Varying a nanobody against a bacterial acylphosphatase

The target is a bacterial acylphosphatase, a small enzyme that hydrolyzes acyl phosphates. The site spans a hydrophobic loop, helices rich in charged residues and neighboring strands.

Target sequence: MRRRARISFSSTAARIWPVIRRRVVVQGQVQGVFFRDSVRRMAQQRGVKGWVANRPDAAVEAVFEGEPEAVERLVDFCREGPRGARVDSVDVTDEEPENLTGFDVR

Starting nanobody: QVQLVETGGGLVQPGGSLRLSCTASGFAFSKDLMNWVRQAPGKGLEWLSGISGRDGWKYYADSVKGRFTISRDNAKNTLYLQMNSLQPDDTAVYFCAKLGLYDLNSSGHKRPDIWGQGTQVTVSS

A model of the two together, with the target as the first chain:
């Protein structure tokens, strides 16, 4: 039975996976509940680049750039929200990646 | 036991078509992003296509866009790659794969990727 070690020469430094970018706008009771910090922590742990911000209209907006599975998990988190949030809706848009290098809370 | 098994490879003439299948056992991939990757003789791994689990987004490398189509059947726990207009430089071992990510609830160790054993595709006259 083949073990994953045979593929490890593809190492995390040699990227064989594509980069995608998604923009997320979350509506609801989503500000003031540590939404941005929760997203930042998850993004950093999964190697996802981008940013998250509170919008003046009370929404939370984020951009996620990274490997597709990692980005999808961040988007799924936004649909659920952290403890204390009420998520009413999430708009998700696919965008052209722009090669971001970090993850910012704005 | 978690396993991915590819089938459907074989010998085909240039311009021909094949459909690859990948069946998962020991886990259901209905929420997982699944991928096709190939390795041509003497070459490194080349990602070809992915399909997201929740939203159904489909992604393709430029080298196969327009010729290959990814799809899945969640009821059968099976991933497909329809390959059309095959040329000799499509000759490779084709793998389905799931990328492993860091586990938030542990010491942050990266979980291993899950790969099948691969299926050989040979395009030759």
């Amino acid at each position: 039975m083949r073990r994953r070690a045979r593929i490890s020469f593809s190492s995390t430094a040699a990227r064989i996976w594509p980069v995608i970018r998604r923009r997320v706008v979350v509506q609801g009771q989503v500000q003031g509940v540590f939404f941005r910090d929760s997203v930042r922590r998850m993004a950093q742990q999964r190697g996802v680049k981008g940013w998250v911000a509170n919008r003046p209209d009370a929404a939370v907006e984020a951009v996620f750039e990274g490997e597709p599975e990692a980005v999808e998990r961040l988007v799924d988190f936004c649909r659920e929200g952290p403890r204390g949030a009420r998520v009413d809706s999430v708009d998700v848009t696919d965008e052209e990646p722009e090669n971001l290098t970090g993850f910012d809370v704005r | 036991q978690v396993q991915l098994v590819e089938t459907g490879g074989g010998l085909v003439q240039p311009g021909g078509s094949l459909r690859l299948s990948c069946t998962a056992s020991g886990f259901a991939f209905s929420k997982d992003l699944m991928n096709w990757v190939r390795q041509a003789p003497g070459k490194g791994l080349e990602w070809l296509s992915g399909i997201s689990g929740r939203d159904g987004w489909k992604y393709y490398a430029d080298s196969v866009k327009g010729r290959f189509t990814i799809s899945r059947d969640n009821a059968k726990n099976t991933l497909y790659l329809q390959m059309n207009s095959l040329q000799p430089d499509d000759t490779a071992v084709y793998f389905c794969a799931k990328l492993g990510l860091y586990d938030l609830n542990s010491s942050g160790h990266k979980r291993p990727d899950i790969w099948g054993q691969g299926t050989q595709v040979t395009v030759s006259s």

Nothing here comes from a binding experiment; every structure and outcome is computed. Residues are numbered sequentially along each chain, not by an antibody scheme. Each round changes the nanobody and is compared with the best design so far, whose three binding loops are CDR1, CDR2 and CDR3.

1. What does K98Y do? Lys98, in CDR3, only grazes target Glu69. Result: a predicted loss, with no reliable placement of the nanobody. A positive charge may be useful near that glutamate.

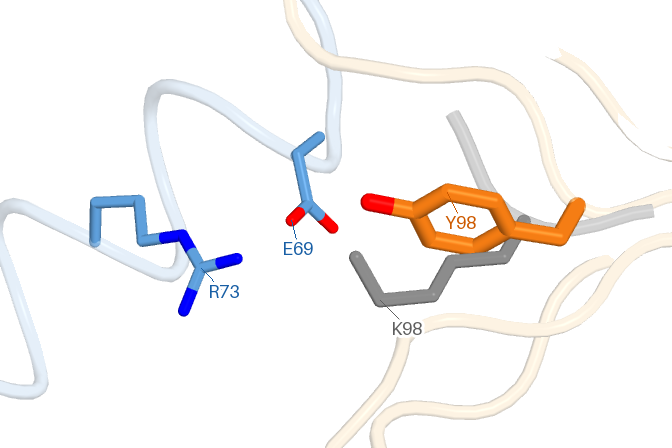
K98Y beside target Glu69 and Arg73, with the old side chain gray, the new one orange and target residues blue. Only one of the repeated predictions is pictured each time, with dashes for its possible hydrogen bonds; only those that persist from model to model count as bonds in the text.

2. How does D113Y fare? Asp113, in CDR3, makes marginal contact with target Trp17. Result: the change is predicted to impair binding. The complex becomes uncertain, and so faint an original contact explains little.

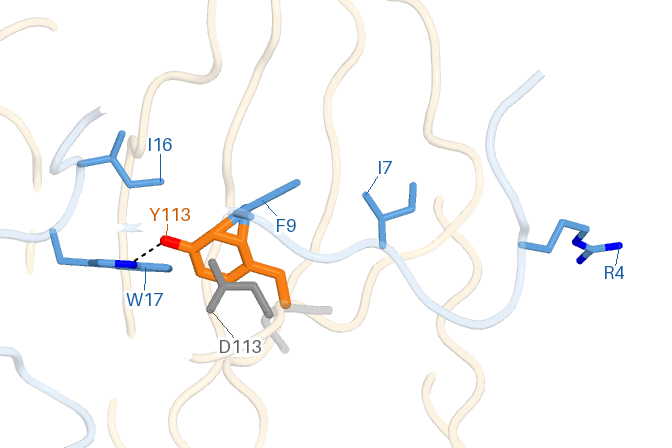
D113Y near target Phe9, Ile16 and Trp17.

3. What about K98P/L99I? In CDR3, Lys98 brushes target Glu69 and Leu99 rests against target Trp17. Result: a large predicted loss, with no dependable pose. Proline followed by a beta-branched residue may distort the loop, though neither change can be blamed alone.

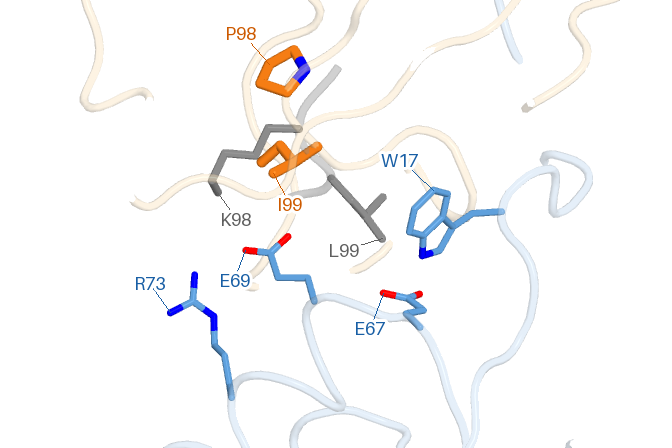
K98P/L99I with target Trp17, Glu67 and Glu69.

4. What happens with N35W/L104W? Asn35 in CDR1 contacts target Trp17, and Leu104 in CDR3 contacts target Arg46. Result: the pair is strongly disfavored by the calculation. No convincing complex forms, perhaps because one or both tryptophans are too bulky.

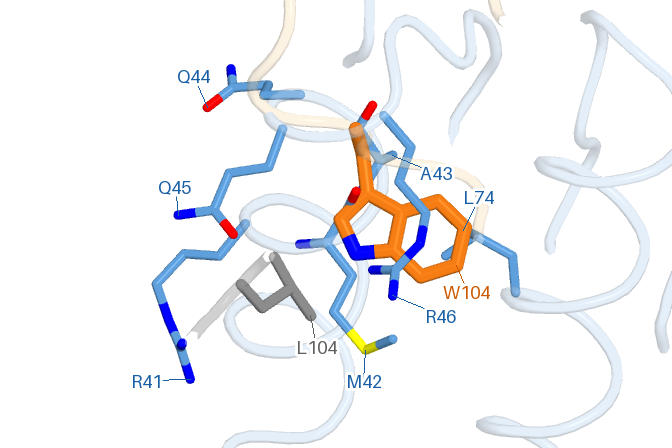
L104W, overlaid on the earlier pose, near target Gln44, Gln45 and Arg46.

5. How does L33R compare? Leu33, in CDR1, lies against target Pro68. Result: it is expected to reduce affinity, and the pose is unresolved. Despite nearby glutamates, the proline ring seems to prefer a nonpolar neighbor.

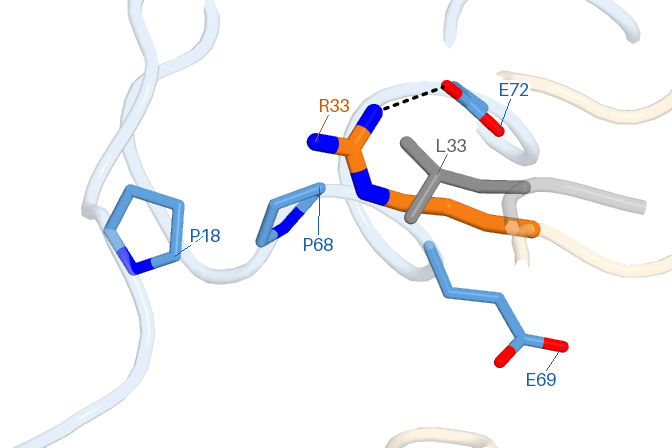
L33R beside target Pro68, Glu69 and Glu72.

6. What comes of D32H/L99M? Asp32, in CDR1, sits near the similarly charged target Glu69, while Leu99 touches target Trp17. Result: a large predicted gain, and both changes are kept. His32 hydrogen-bonds to Glu69, and Met99 reaches target Glu67 and Glu69 as well as Trp17. The backbones of nanobody Lys31, Leu33 and Tyr102 gain hydrogen bonds to target Arg73, Glu69 and Arg46, respectively, although Ser52 loses its bond to target Glu72. Relieving charge repulsion plausibly helps, but the two contributions cannot be separated.

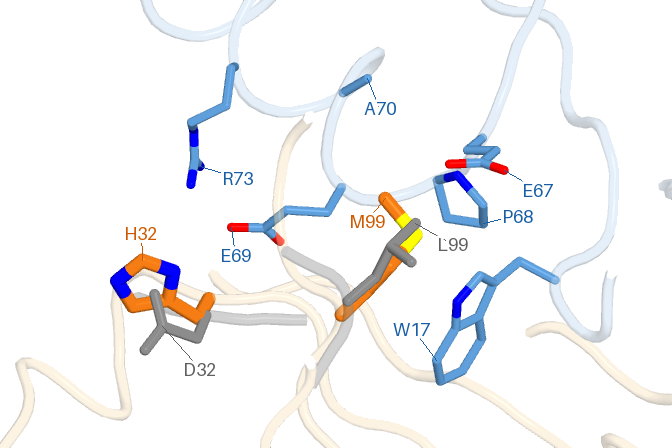
D32H/L99M with target Trp17, Glu67 and Glu69.

7. What is the effect of L101H? Leu101, in CDR3, nestles among target Arg46, Glu69, Ala70 and Arg73. Result: it is predicted to diminish binding. His101 holds no lasting contact, despite new interactions elsewhere. Leucine probably suits the alanine and the carbon stems of these charged residues better than a polar ring does.

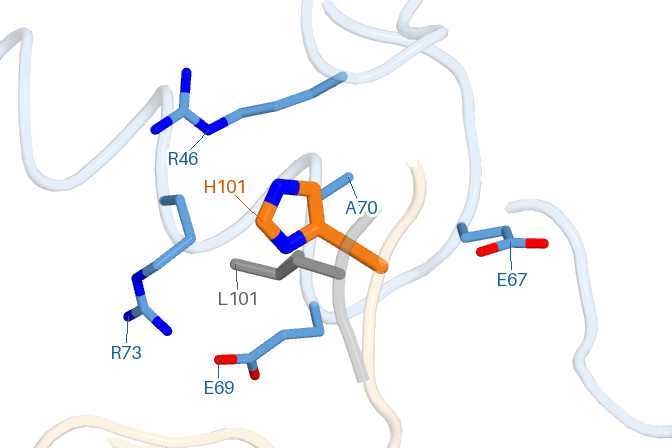
L101H with target Arg46, Glu69, Ala70 and Arg73.

8. Where does W57E lead? Trp57, in CDR2, covers target Arg22, Thr93 and Asp94 on the strands. Result: it is predicted to impair binding severely, leaving no trustworthy pose. Glutamate gives up a broad packing surface and may repel Asp94.

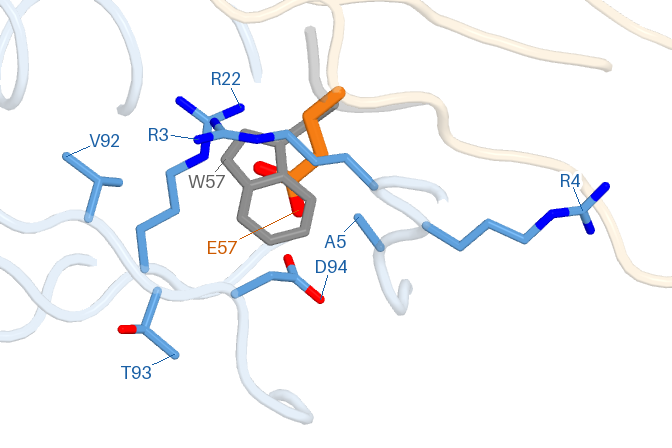
W57E, overlaid on the earlier pose, near target Arg22, Thr93 and Asp94.

9. What does Y59L/L104T do? Tyr59, in CDR2, contacts target Ile7 and Ile20 and hydrogen-bonds to Arg22. Leu104 lies against target Gln45, their backbones hydrogen-bonded. Result: a predicted loss. The nanobody shifts, Leu59 touches target Ile20 and Pro68 without bonding to Arg22, and Thr104 only skims the helix. Either lost hydrogen bond could matter.

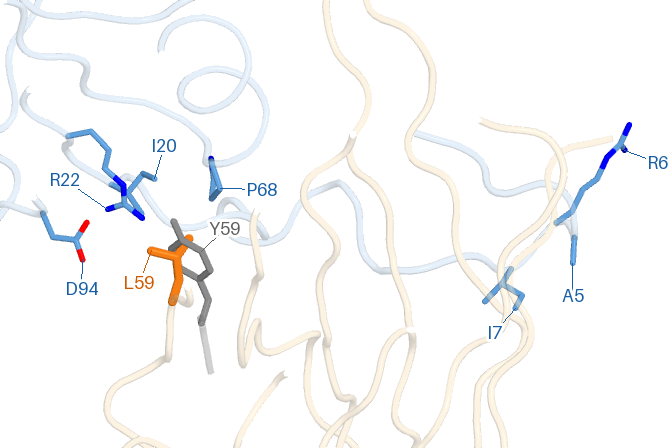
Y59L among target Ile7, Ile20, Arg22 and Pro68.

10. How does W57F fare? Trp57 still lies across target Arg22, Thr93 and Asp94. Result: the change is predicted to improve binding and carries forward. Phe57 retains those contacts and adds target Val92, although nanobody Arg54 loses its salt bridge to target Asp76. The smaller ring may fit the strands more snugly.

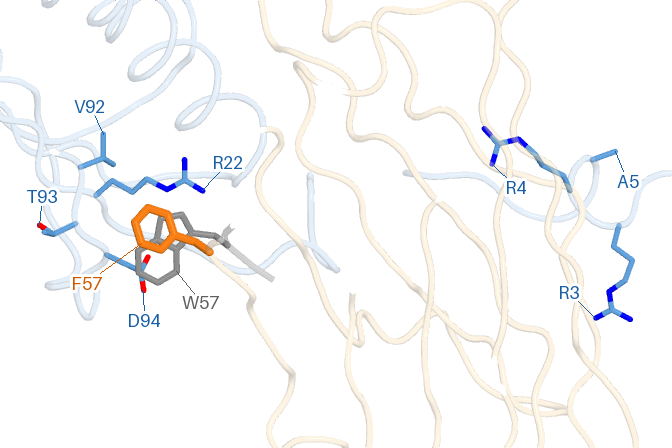
W57F against target Arg22, Val92, Thr93 and Asp94.

11. What about Y59F? Tyr59 now touches target Ile20 and Asp94 and hydrogen-bonds to Arg22 and Asp94. Result: the calculation disfavors it. Phe59 contacts the same residues but makes no hydrogen bonds, suggesting that the hydroxyl matters here.

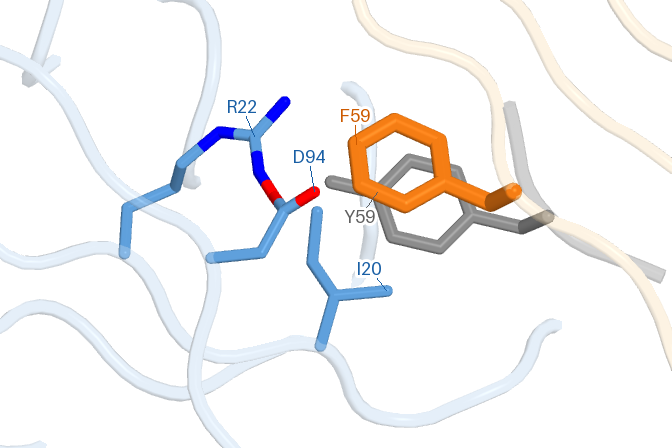
Y59F with target Ile20, Arg22 and Asp94.

12. What happens with M99P? Met99 contacts target Trp17, Glu67 and Glu69. Result: it is expected to enhance affinity and is kept. The pose adjusts, with Pro99 retaining Trp17 and Glu69 but not Glu67. Contacts do not explain the gain; proline may steady CDR3 in a suitable shape.

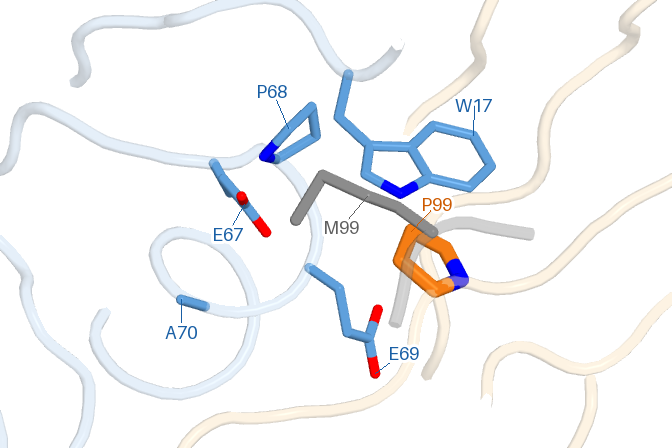
M99P beside target Trp17, Glu67 and Glu69.

13. How does F57L/D113I compare? Phe57 spans target Arg3, Arg22 and Val92 through Asp94, while Asp113 leans on target Trp17. Result: a large predicted loss. Ile113 still meets Trp17, but Leu57 keeps only Arg22. The nanobody moves, and its Leu33 loses the backbone bond to target Glu69. Reduced coverage of the strands is a plausible cause, though D113I may contribute.

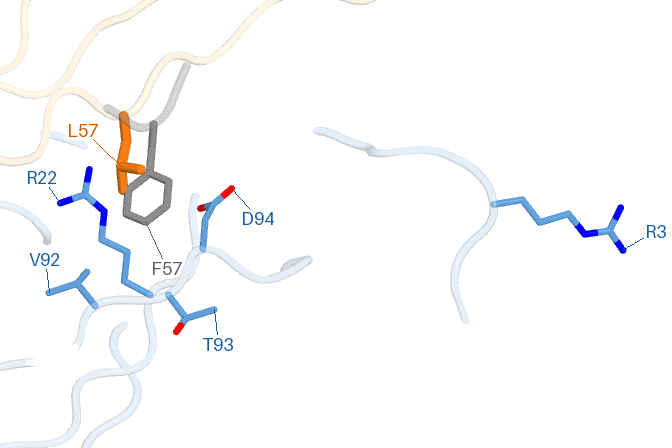
F57L with target Arg3, Arg22 and Val92 through Asp94.

14. What comes of F57A/Y59K? Phe57 covers the target's strands, and Tyr59 touches target Ala5, Ile7 and Ile20 while hydrogen-bonding to Arg22 and Asp94. Result: the pair is predicted to diminish binding sharply. No reliable arrangement emerges, probably because both rings are gone; lysine may also repel Arg22.

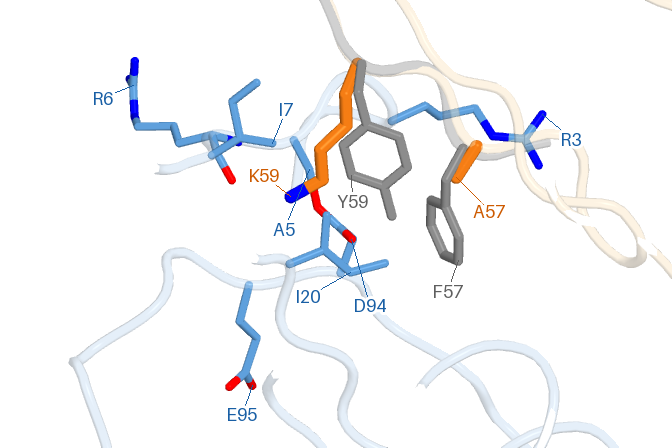
F57A/Y59K, overlaid on the earlier pose, near target Ile7, Ile20 and Asp94.

15. What does G56Q/K58Q do? In CDR2, Gly56 grazes target Arg3, and Lys58 shares a backbone hydrogen bond with target Ala5. Result: predicted binding is essentially unchanged, and the pair is not adopted. Neither glutamine keeps a steady contact, suggesting that these interactions are dispensable.

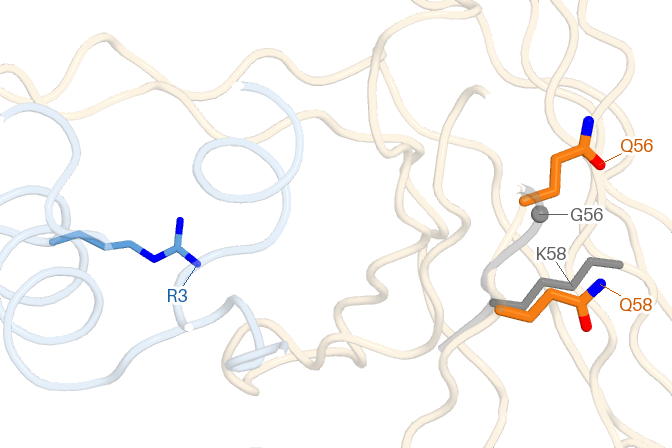
G56Q/K58Q near target Arg3.

16. What is the effect of L33F? Leu33 touches target Pro68 and Glu72, and its backbone bonds to Glu69. Result: it is predicted to boost binding and joins the best design so far. Phe33 keeps the Pro68 contact and the backbone bond. It gains no new partner, but an aromatic face may sit better against proline.

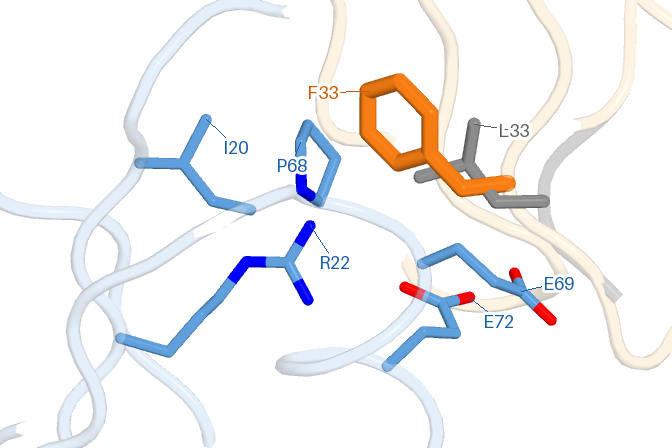
L33F beside target Pro68, Glu69 and Glu72.

17. Where does F33Y lead? Phe33 rests on target Pro68, with its backbone bonded to Glu69. Result: a predicted loss. Tyr33 preserves both interactions and also presses against Glu69, so the contacts offer no clear reason. The hydroxyl may be costly to bury without a partner.

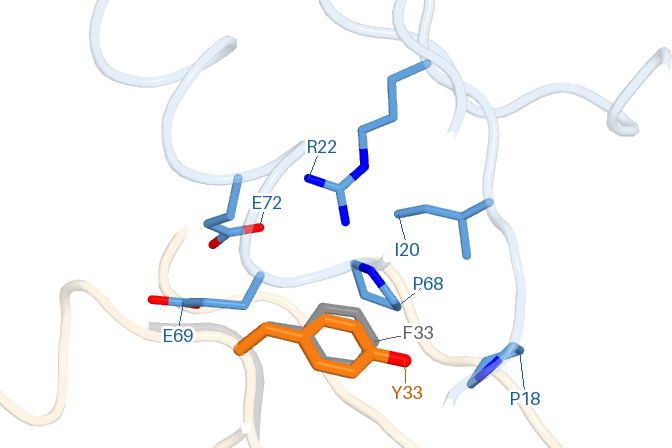
F33Y beside target Pro68, Glu69 and Glu72.

18. How does Y102H/L104N fare? In CDR3, Tyr102 bonds through its backbone to target Arg46, and Leu104 both touches and backbone-bonds to target Gln45. Result: the calculation is about neutral, and neither change is kept. Those interactions persist, and Asn104 adds a hydrogen bond to the backbone of target Gln44, perhaps merely replacing one with water.

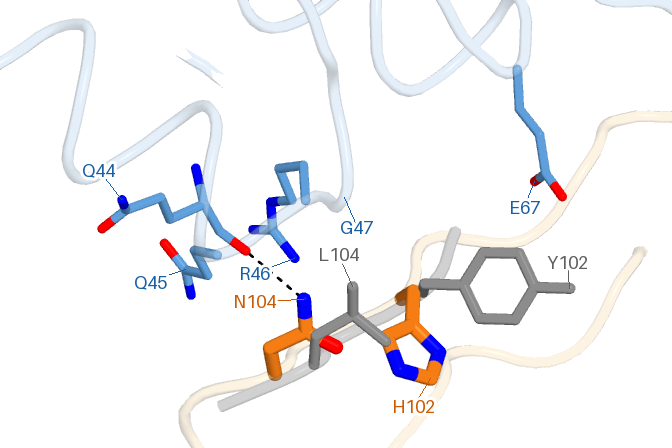
Y102H/L104N with target Gln44, Gln45 and Arg46.

19. What about Y102R? The backbone of Tyr102 hydrogen-bonds to target Arg46. Result: expected affinity stays about the same, so tyrosine remains. Arg102 makes the same bond, which probably depends little on the side chain.

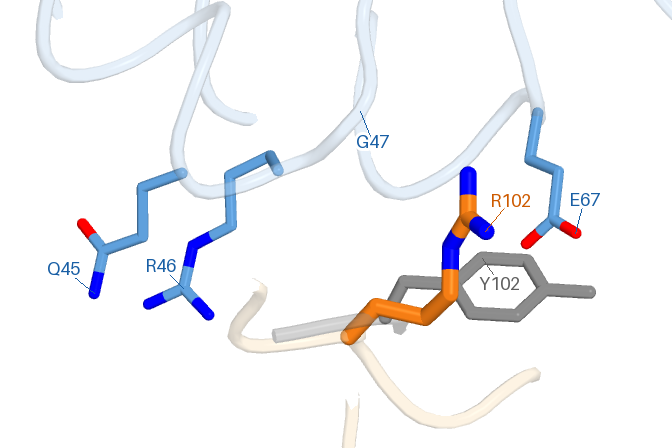
Y102R near target Gln45, Arg46 and Glu67.

The best design overall carries D32H/L33F/W57F/L99P. It shows a large predicted gain over the start, and its interface is modelled with confidence.

Final nanobody: QVQLVETGGGLVQPGGSLRLSCTASGFAFSKHFMNWVRQAPGKGLEWLSGISGRDGFKYYADSVKGRFTISRDNAKNTLYLQMNSLQPDDTAVYFCAKPGLYDLNSSGHKRPDIWGQGTQVTVSS

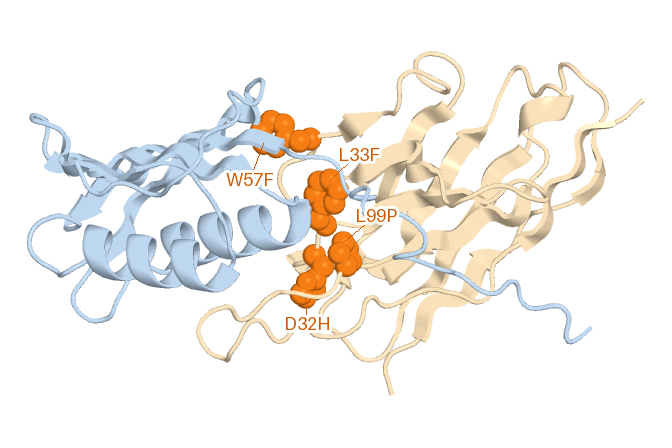
The final complex, with the target pale blue, the nanobody pale orange and side chains that differ from the start as orange spheres.

So what does this target want from a binder? Along its helices, the predictions favor nanobody His32 as a hydrogen-bond partner for target Glu69, Phe33 against target Pro68, and nonpolar Leu101 beside target Ala70. On the strands, they favor aromatics: Phe57 across target Arg22 and Val92 through Asp94, and Tyr59 bonding to Arg22 and Asp94. Target Ile16 and Trp17 meet the nanobody's hydrophobic framework, including Val37, Trp47 and Trp115, which are never varied, with Pro99 favored alongside.

Nanobody positions 56, 58 and 102 appear tolerant. The predictions discourage arginine or tyrosine at 33, histidine at 101, tyrosine at 98 or 113, and removing the ring at 57 or the hydroxyl at 59. Acidic side chains facing target Glu69 or Asp94 are probably best avoided too.